A phenylalanine sits on a beta strand of this target, with oily and aromatic neighbors running up to it and a pair of glutamates just after. It marks the middle of a site on a GIY-YIG domain-containing protein from the Bacteroidota/Chlorobiota group, and the binder facing it is a 117-residue nanobody.

The target, possibly one domain of the full protein: MTKFFTYILFSAKHNKHYFGHTSNLQKRISDHNSGLSTFTKKYLPWELIYFEEFDSRAEAMKREKFFKSYLGYKWLKQNKII

The starting nanobody: QLQLVESGGGLVQAGGSMRLSCAASGFIRYQLMGWHRQAPGKQRELVAKIQFDRTDYDDSVKGRFTISRDNTKNTVYLQMNSLKVEDTAVYYCAALGIRRNTIKEYWGQGTQVTVSS

The two are predicted to dock like this:
Amino acid sequence: MTKFFTYILFSAKHNKHYFGHTSNLQKRISDHNSGLSTFTKKYLPWELIYFEEFDSRAEAMKREKFFKSYLGYKWLKQNKII
Amino acid sequence: QLQLVESGGGLVQAGGSMRLSCAASGFIRYQLMGWHRQAPGKQRELVAKIQFDRTDYDDSVKGRFTISRDNTKNTVYLQMNSLKVEDTAVYYCAALGIRRNTIKEYWGQGTQVTVSS
Repeated sequence: MTKFFTYILFSAKHNKHYFGHTSNLQKRISDHNSGLSTFTKKYLPWELIYFEEFDSRAEAMKREKFFKSYLGYKWLKQNKII
Repeated sequence: QLQLVESGGGLVQAGGSMRLSCAASGFIRYQLMGWHRQAPGKQRELVAKIQFDRTDYDDSVKGRFTISRDNTKNTVYLQMNSLKVEDTAVYYCAALGIRRNTIKEYWGQGTQVTVSS
């Protein structure tokens, strides 16, 4: 069964967070740090600091949207994830 | 390194109950934690998993088994009710976490559960 992940990357050098989802977390992190994404290439290097696993892409996408919202940001701060 | 130690296994009659515990050597609050089992001659299979409040179960154990976590004790539990002979297996605690920008699996040594009829 294919699993989906919502993840958070942190660029300590640029003090920046990146939120995404993927079905292959390890490859996606490698792709970002290899400069394969125009946006994230600008803020290398990236550290994976958090992830959650889901059974569907829809759930992972919904969680990503939550993390990008004001309430999601507060939740992440309260749980000391970011 | 995260270390996981299972306990609570043993012999139980069919229809009975048993609770397994998995003690972790570090914080597990954010980790995806799970129980797997391996019966003789079979492949290891996921039984239950937990991350925060989200739980998921193999269909064969739904309604009978409950996974839970006590973050203050860094311990994950598997409450097994209405046990069947088919539940006989070695049960392993597992965690999926982050180490040095990679995903890392951590496994315990396992605890035997034997259900007699």

All structures and binding outcomes here are computed, and would take experiments to confirm. Residues are numbered sequentially along each chain, without an antibody numbering scheme. Each trial is compared with the parent sequence, meaning the best design so far.

## Trial 1: Position 103

Q: With phenylalanine in place of Ile103, would the nanobody lose grip on the target?

A: Yes, its predicted grip loosens. In CDR3, the third binding loop, Ile103 rests against target Leu25 and makes a backbone hydrogen bond to Gln26. Phenylalanine touches those residues and reaches the target's Phe5 and Phe51, but the hydrogen bond goes. Wider contact need not mean a better fit, and the rigid ring may be awkward here.

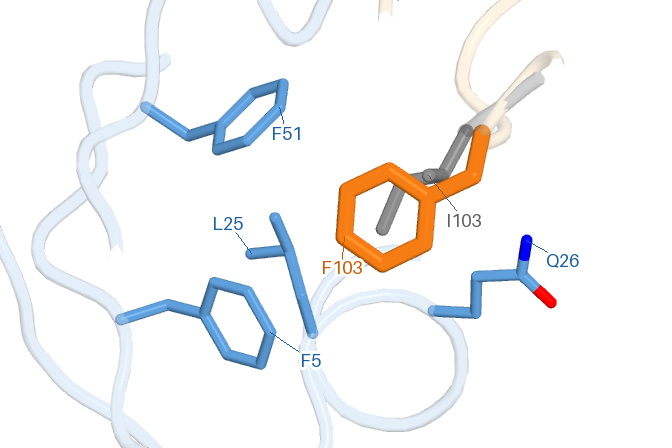
Phenylalanine (orange) in place of Ile103 (gray), with target Phe5, Leu25, Gln26 and Phe51 in blue. Dashes in these pictures mark polar contacts in a single prediction; the text follows the consensus of the predictions, so the two can differ.

## Trial 2: Positions 54 and 97

Q: What's the binding outcome of phenylalanine in place of Arg54 and tyrosine in place of Gly97?

A: A large predicted reduction. In the parent sequence, Arg54 of CDR2 forms a salt bridge with target Glu52, while Gly97 of CDR3 only grazes target Phe51. The variant cannot be placed reliably on the target, so its contacts are unknown. Lost charge, added bulk or both could be responsible.

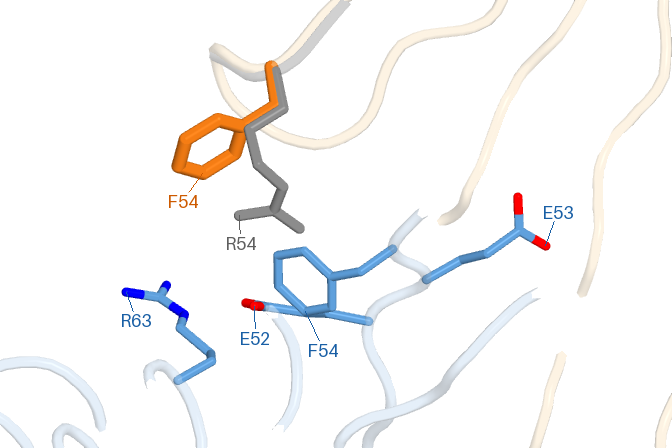
Phenylalanine in place of Arg54, overlaid on the parent's pose near target Glu52, Glu53, Phe54 and Arg63.

## Trial 3: Position 97

Q: Judge the variant with threonine in place of Gly97: does binding drop?

A: No, predicted binding holds steady. Like glycine, threonine only brushes the target's Phe51. There seems to be room for a small side chain, though little for it to do.

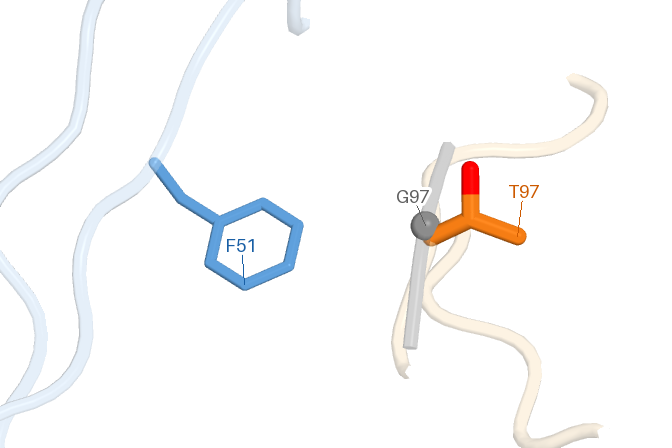
Threonine in place of Gly97, beside target Phe51.

## Trial 4: Position 54

Q: Is the variant with lysine in place of Arg54 predicted to be the better binder?

A: No, it is predicted to be comparable. Lysine stays against target Phe54 but gives up the salt bridge to Glu52, and the binder's Gln51 loses its hydrogen bond to the target's Glu53 backbone. Lysine also avoids arginine's close approach to the positive target Arg63, which may offset those losses.

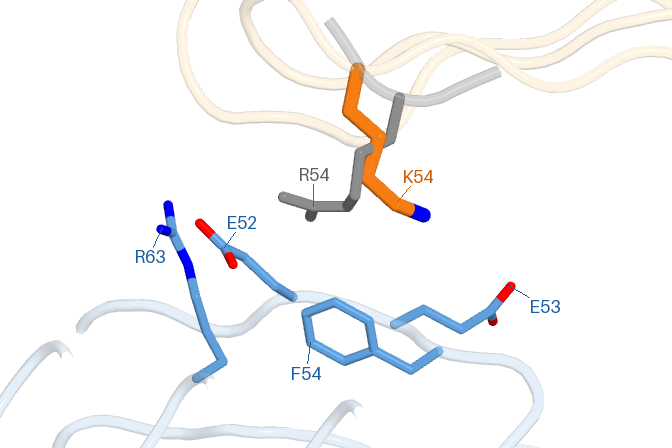
Lysine in place of Arg54, with target Glu52, Glu53, Phe54 and Arg63.

## Trial 5: Position 56

Q: With glutamate in place of Asp56, would the nanobody lose grip?

A: No, its modelled grip stays about the same. Asp56 in CDR2 puts a negative charge near the target's negative Asp55. Glutamate is longer but carries the same charge, so the likely repulsion remains.

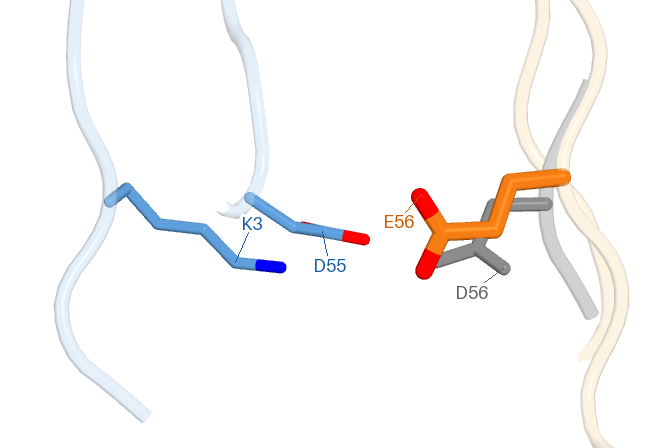
Glutamate in place of Asp56, near target Lys3 and Asp55.

## Trial 6: Position 101

Q: What does methionine in place of Asn101 do to binding?

A: It reduces predicted binding. Asn101 in CDR3 hydrogen-bonds to the target backbone at Trp46 and Leu48. Methionine lies against target Trp46 and Glu47 but has no amide to make those bonds, and simple packing appears to be a poor substitute.

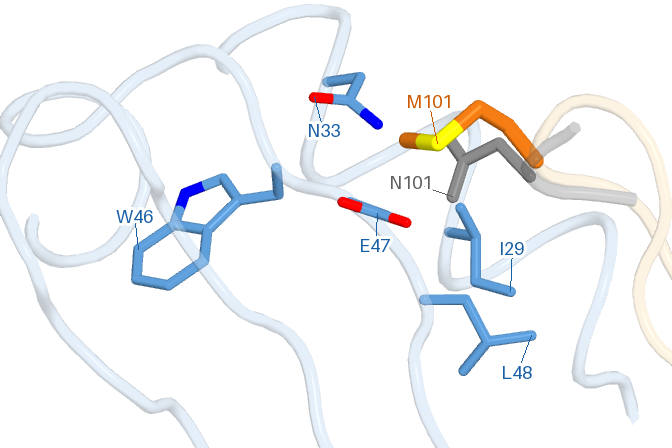
Methionine in place of Asn101, with target Trp46, Glu47 and Leu48.

## Trial 7: Positions 29 and 101

Q: Judge lysine in place of Arg29 together with aspartate in place of Asn101: does binding drop?

A: No, computed binding holds steady. Arg29 in CDR1 hydrogen-bonds to target Asn79, which lysine hardly reaches. Aspartate keeps the bond to the target's Leu48 backbone but not to Trp46. Meanwhile, binder Arg54 gains a hydrogen bond to the backbone of target Glu53, possibly compensating.

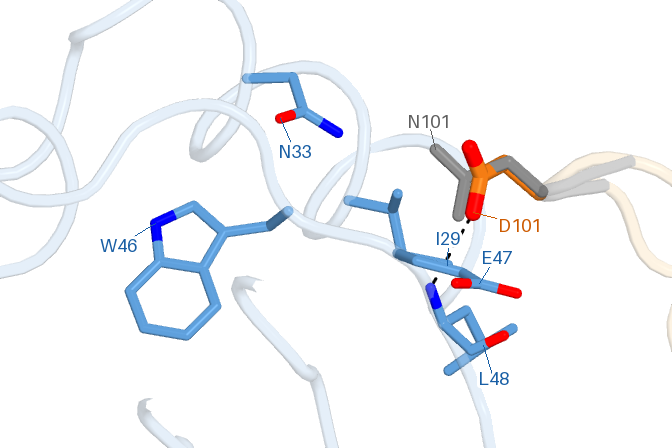
Aspartate in place of Asn101, with target Trp46, Glu47 and Leu48.

## Trial 8: Positions 54 and 101

Q: Is a variant with asparagine in place of Arg54 and tyrosine in place of Asn101 predicted to bind better?

A: No, it is predicted to be far worse. The mutations remove the charge that pairs with target Glu52 and the amide that bonds to the target backbone at Trp46 and Leu48. No trustworthy bound arrangement emerges. Disturbing both places may be too much, though neither mutation can be singled out.

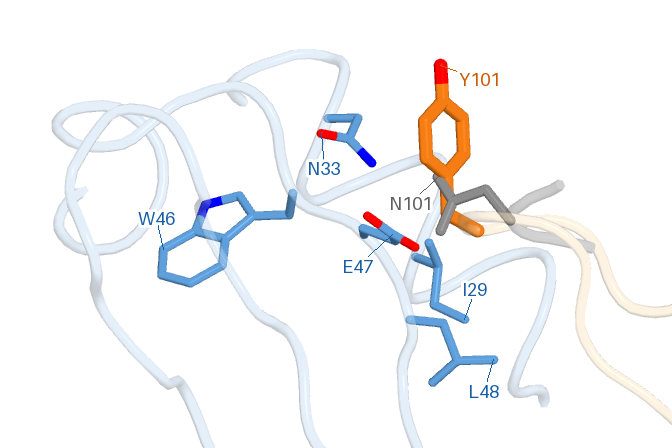
Tyrosine in place of Asn101, with target Ile29, Asn33, Trp46, Glu47 and Leu48.

## Trial 9: Position 52

Q: Would tyrosine in place of Phe52 loosen the nanobody's grip?

A: No, the expected grip is about the same. Either ring at this CDR2 position leans on target Tyr50 and Trp75, and tyrosine's extra hydroxyl finds no hydrogen-bond partner on the target.

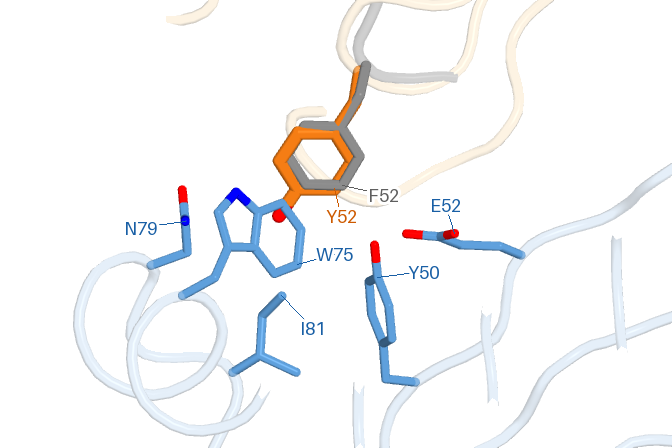
Tyrosine in place of Phe52, with target Tyr50, Trp75, Asn79 and Ile81.

## Trial 10: Position 51

Q: What's the binding outcome of serine in place of Gln51?

A: No meaningful shift is predicted. Gln51 in CDR2 touches target Glu52 and hydrogen-bonds to the backbone of Phe51 and Glu53, whereas the shorter serine makes no lasting contact. Among several changes elsewhere, binder Asp53 gains a salt bridge with target Arg63, though it also nears the negative Glu52. This rearrangement may cover the loss.

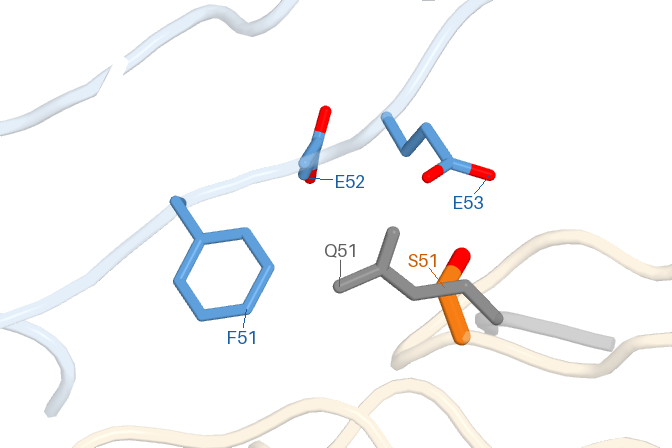
Serine in place of Gln51, beside target Phe51, Glu52 and Glu53.

## Trial 11: Position 56

Q: Judge the variant with lysine in place of Asp56: does binding drop?

A: No, predicted binding climbs. Where aspartate faces a like charge, lysine settles against target Asp55 and forms a salt bridge. Since the longer glutamate makes no difference, charge reversal is the likely reason. Lys56 joins the parent sequence.

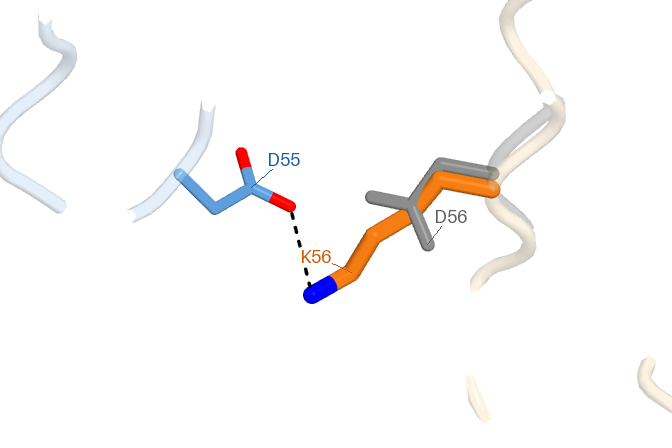
Lysine in place of Asp56, beside target Asp55.

## Trial 12: Position 97

Q: Is asparagine in place of Gly97 predicted to make a better binder?

A: No, the prediction is comparable. Asparagine skims target Phe51 just as glycine and threonine do, and its amide adds no bond across the interface.

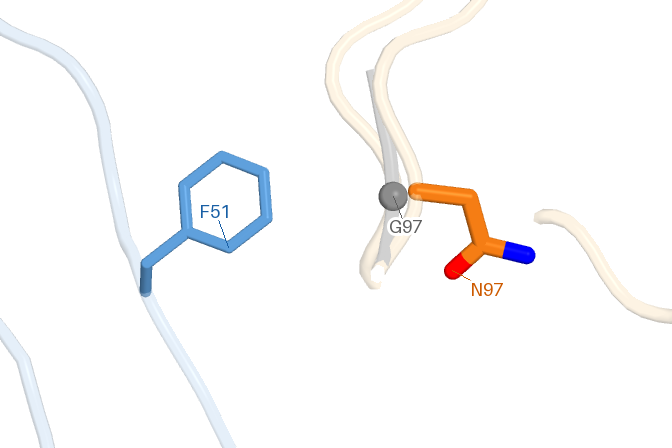
Asparagine in place of Gly97, beside target Phe51.

## Trial 13: Position 96

Q: With proline in place of Leu96, would the nanobody lose grip?

A: Yes, its modelled grip loosens. Either residue at this CDR3 position contacts target Phe51, but the surroundings shift. Despite some new CDR3 contacts, binder Lys49 loses its salt bridge to target Asp55, binder Gln51 its bond to the target's Phe51 backbone, and binder Thr102 its contact with target Gln26. Proline's constrained backbone may change how the loops sit.

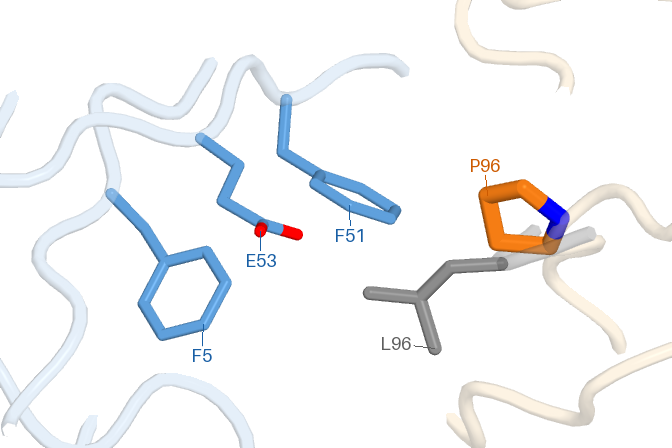
Proline in place of Leu96, with target Phe5, Phe51 and Glu53.

## Trial 14: Position 101

Q: What's the binding outcome of aspartate in place of Asn101 on its own?

A: A predicted reduction. Aspartate keeps the hydrogen bond to the target's Leu48 backbone, loses that to Trp46, and brings a negative charge against target Glu47. That repulsion is not seen in trial 7, where positions 29 and 56 also differ, which may be why the mutation is tolerated there.

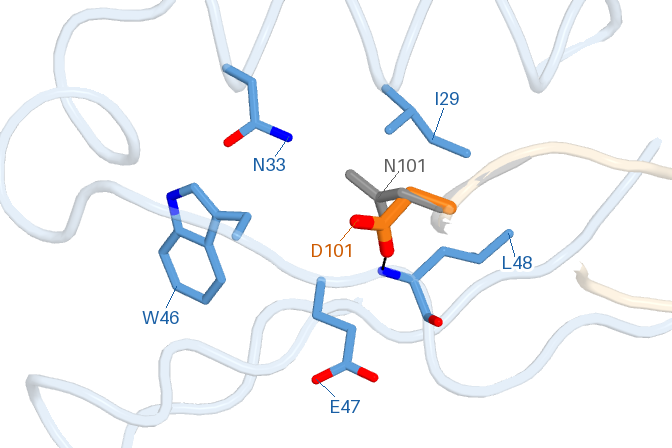
Aspartate in place of Asn101, near target Trp46, Glu47 and Leu48.

## Trial 15: Position 51

Q: Judge the variant with arginine in place of Gln51: does binding drop?

A: Yes, computed binding drops. Arginine still bonds to the target backbone at Phe51, but no longer at Glu53. Some packing is gained elsewhere, yet binder Leu32 leaves target Glu53, and binder Lys49 loses its salt bridges to target Glu53 and Asp55. Since serine is tolerated, the trouble is probably a long, charged side chain unsettling its neighbors.

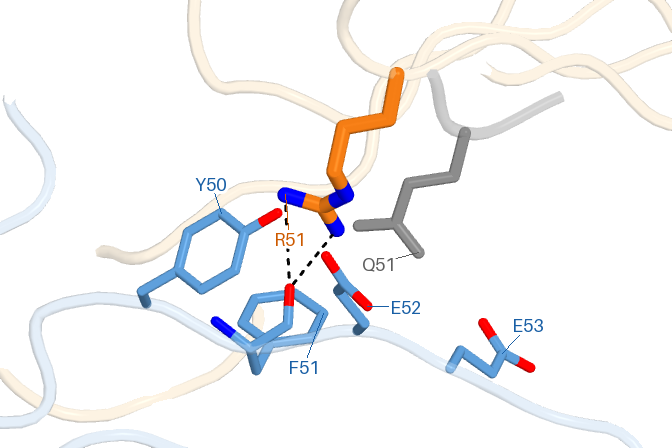
Arginine in place of Gln51, with target Tyr50, Phe51, Glu52 and Glu53.

## Trial 16: Position 29

Q: Is the variant with glutamate in place of Arg29 predicted to be the better binder?

A: No, it is predicted to be about equal. In the current parent sequence, Arg29 has only a glancing contact with target Asn79, and glutamate has no consistent partner. Reversing a charge seems to matter little at a position so loosely engaged.

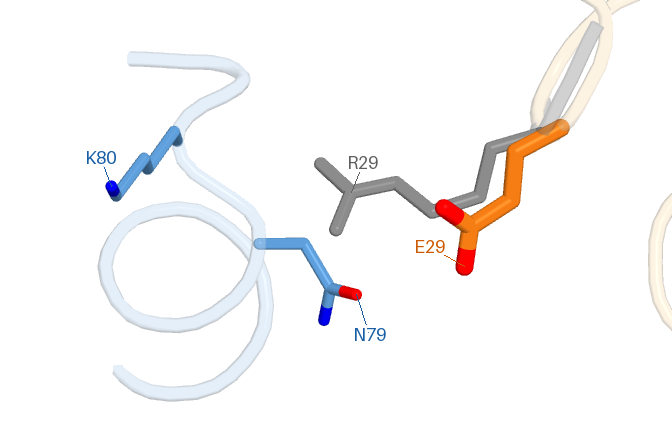
Glutamate in place of Arg29, near target Asn79 and Lys80.

## Trial 17: Positions 96 and 103

Q: With lysine in place of Leu96 and leucine in place of Ile103, would the nanobody lose grip?

A: No, its predicted grip tightens. Lysine, a hydrocarbon stem with a charged tip, keeps the contact with target Phe51 and adds a salt bridge to Glu53. Leucine gives up the backbone bond to target Gln26 but spreads from Leu25 onto Phe5 and Phe51, much as phenylalanine does in trial 1, with less bulk. Binder Leu32 and Phe52 also gain packing. Either mutation or both could supply the benefit, and both enter the parent sequence.

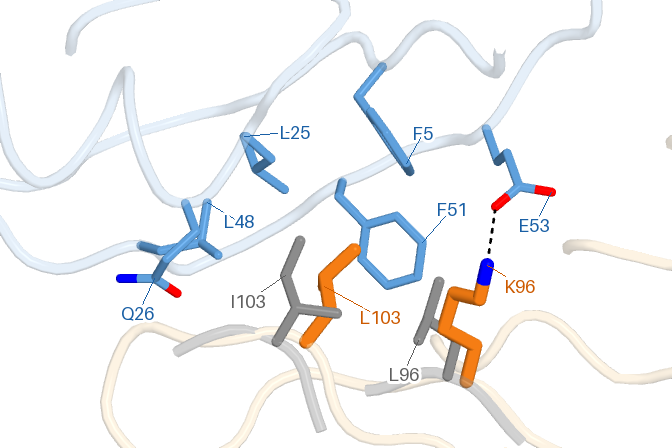
Lysine in place of Leu96 and leucine in place of Ile103, with target Phe5, Leu25, Phe51 and Glu53.

## Trial 18: Position 32

Q: What's the binding outcome of phenylalanine in place of Leu32?

A: A large predicted reduction. Leu32 in CDR1 spans target Phe51 and Glu53, while the new ring touches only Phe51. Binder Lys96 also loses its packing against target Phe51, and binder Leu103 comes off target Leu25. The ring seems to crowd CDR3, and new backbone bonds to target Gln26 apparently cannot make up for it.

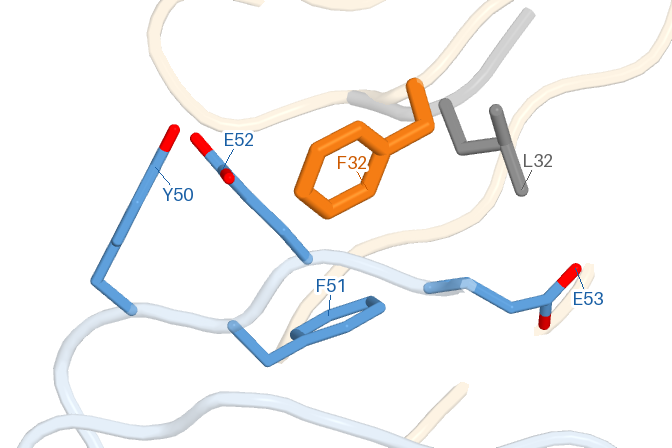
Phenylalanine in place of Leu32, with target Tyr50, Phe51, Glu52 and Glu53.

## Trial 19: Position 52

Q: Judge the variant with isoleucine in place of Phe52: does binding drop?

A: No, modelled binding climbs. Isoleucine keeps contact with target Tyr50, Trp75 and Asn79 while releasing Ile81. New hydrogen bonds join binder Asp53 to target Trp75 and binder Tyr30 to the target's Lys80 backbone. The smaller side chain may let these neighbors settle in, although other contacts vanish, including the bridge from binder Lys49 to target Asp55, so the explanation is incomplete. Ile52 is carried forward.

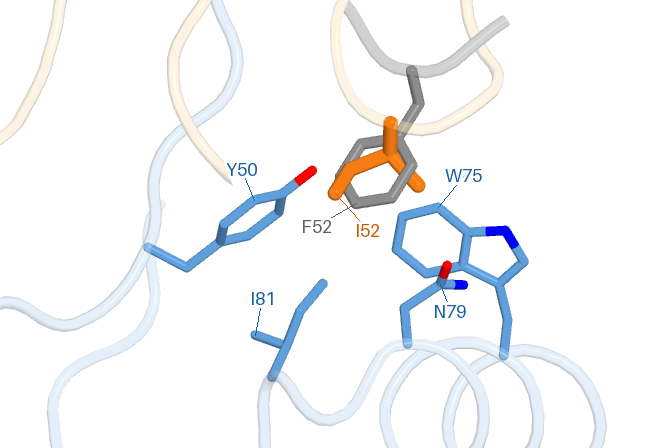
Isoleucine in place of Phe52, with target Tyr50, Trp75, Asn79 and Ile81.

## What the predictions favor

The best design comes from trial 19 and carries Ile52, Lys56, Lys96 and Leu103. It is predicted to bind far better than the starting nanobody, with a confidently modelled interface.

Its sequence: QLQLVESGGGLVQAGGSMRLSCAASGFIRYQLMGWHRQAPGKQRELVAKIQIDRTKYDDSVKGRFTISRDNTKNTVYLQMNSLKVEDTAVYYCAAKGIRRNTLKEYWGQGTQVTVSS

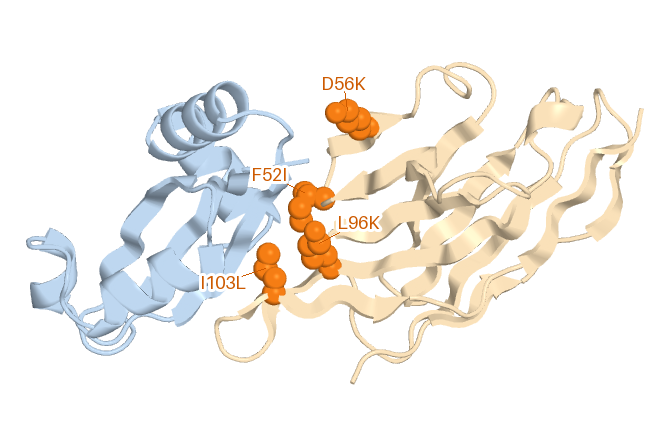
The whole final complex, with the target pale blue, the binder pale orange and the side chains that differ from the start as orange spheres.

Around target Phe51, the predictions favor aliphatic packing, supplied by binder Leu32, Ile98, Leu103 and the stem of Lys96. Isoleucine is also preferred to phenylalanine at binder position 52, against target Tyr50 and Trp75. Along the target's acidic stretch they favor positive partners: binder Lys56 for Asp55, and binder Lys49 and Lys96 for Glu53. Of these, only Lys56 is tested alone. Binder Arg54 pairs with target Glu52, though lysine does about as well.

Binder position 101 is best served by asparagine, a neutral amide that bonds to the target backbone. Binder Tyr30 and Gln51 make backbone bonds too, but Tyr30, like Ile98, is never varied, and Gln51 can give way to serine. The nanobody tolerates a charge reversal at 29 and small polar residues at 97, without predicted gain.

The predictions argue against phenylalanine at binder positions 32 and 103, proline at 96, arginine at 51, methionine at 101, and negative charges close to target Asp55 or Glu47. They also disfavor replacing Arg54 with an uncharged residue while adding tyrosine at 97 or 101.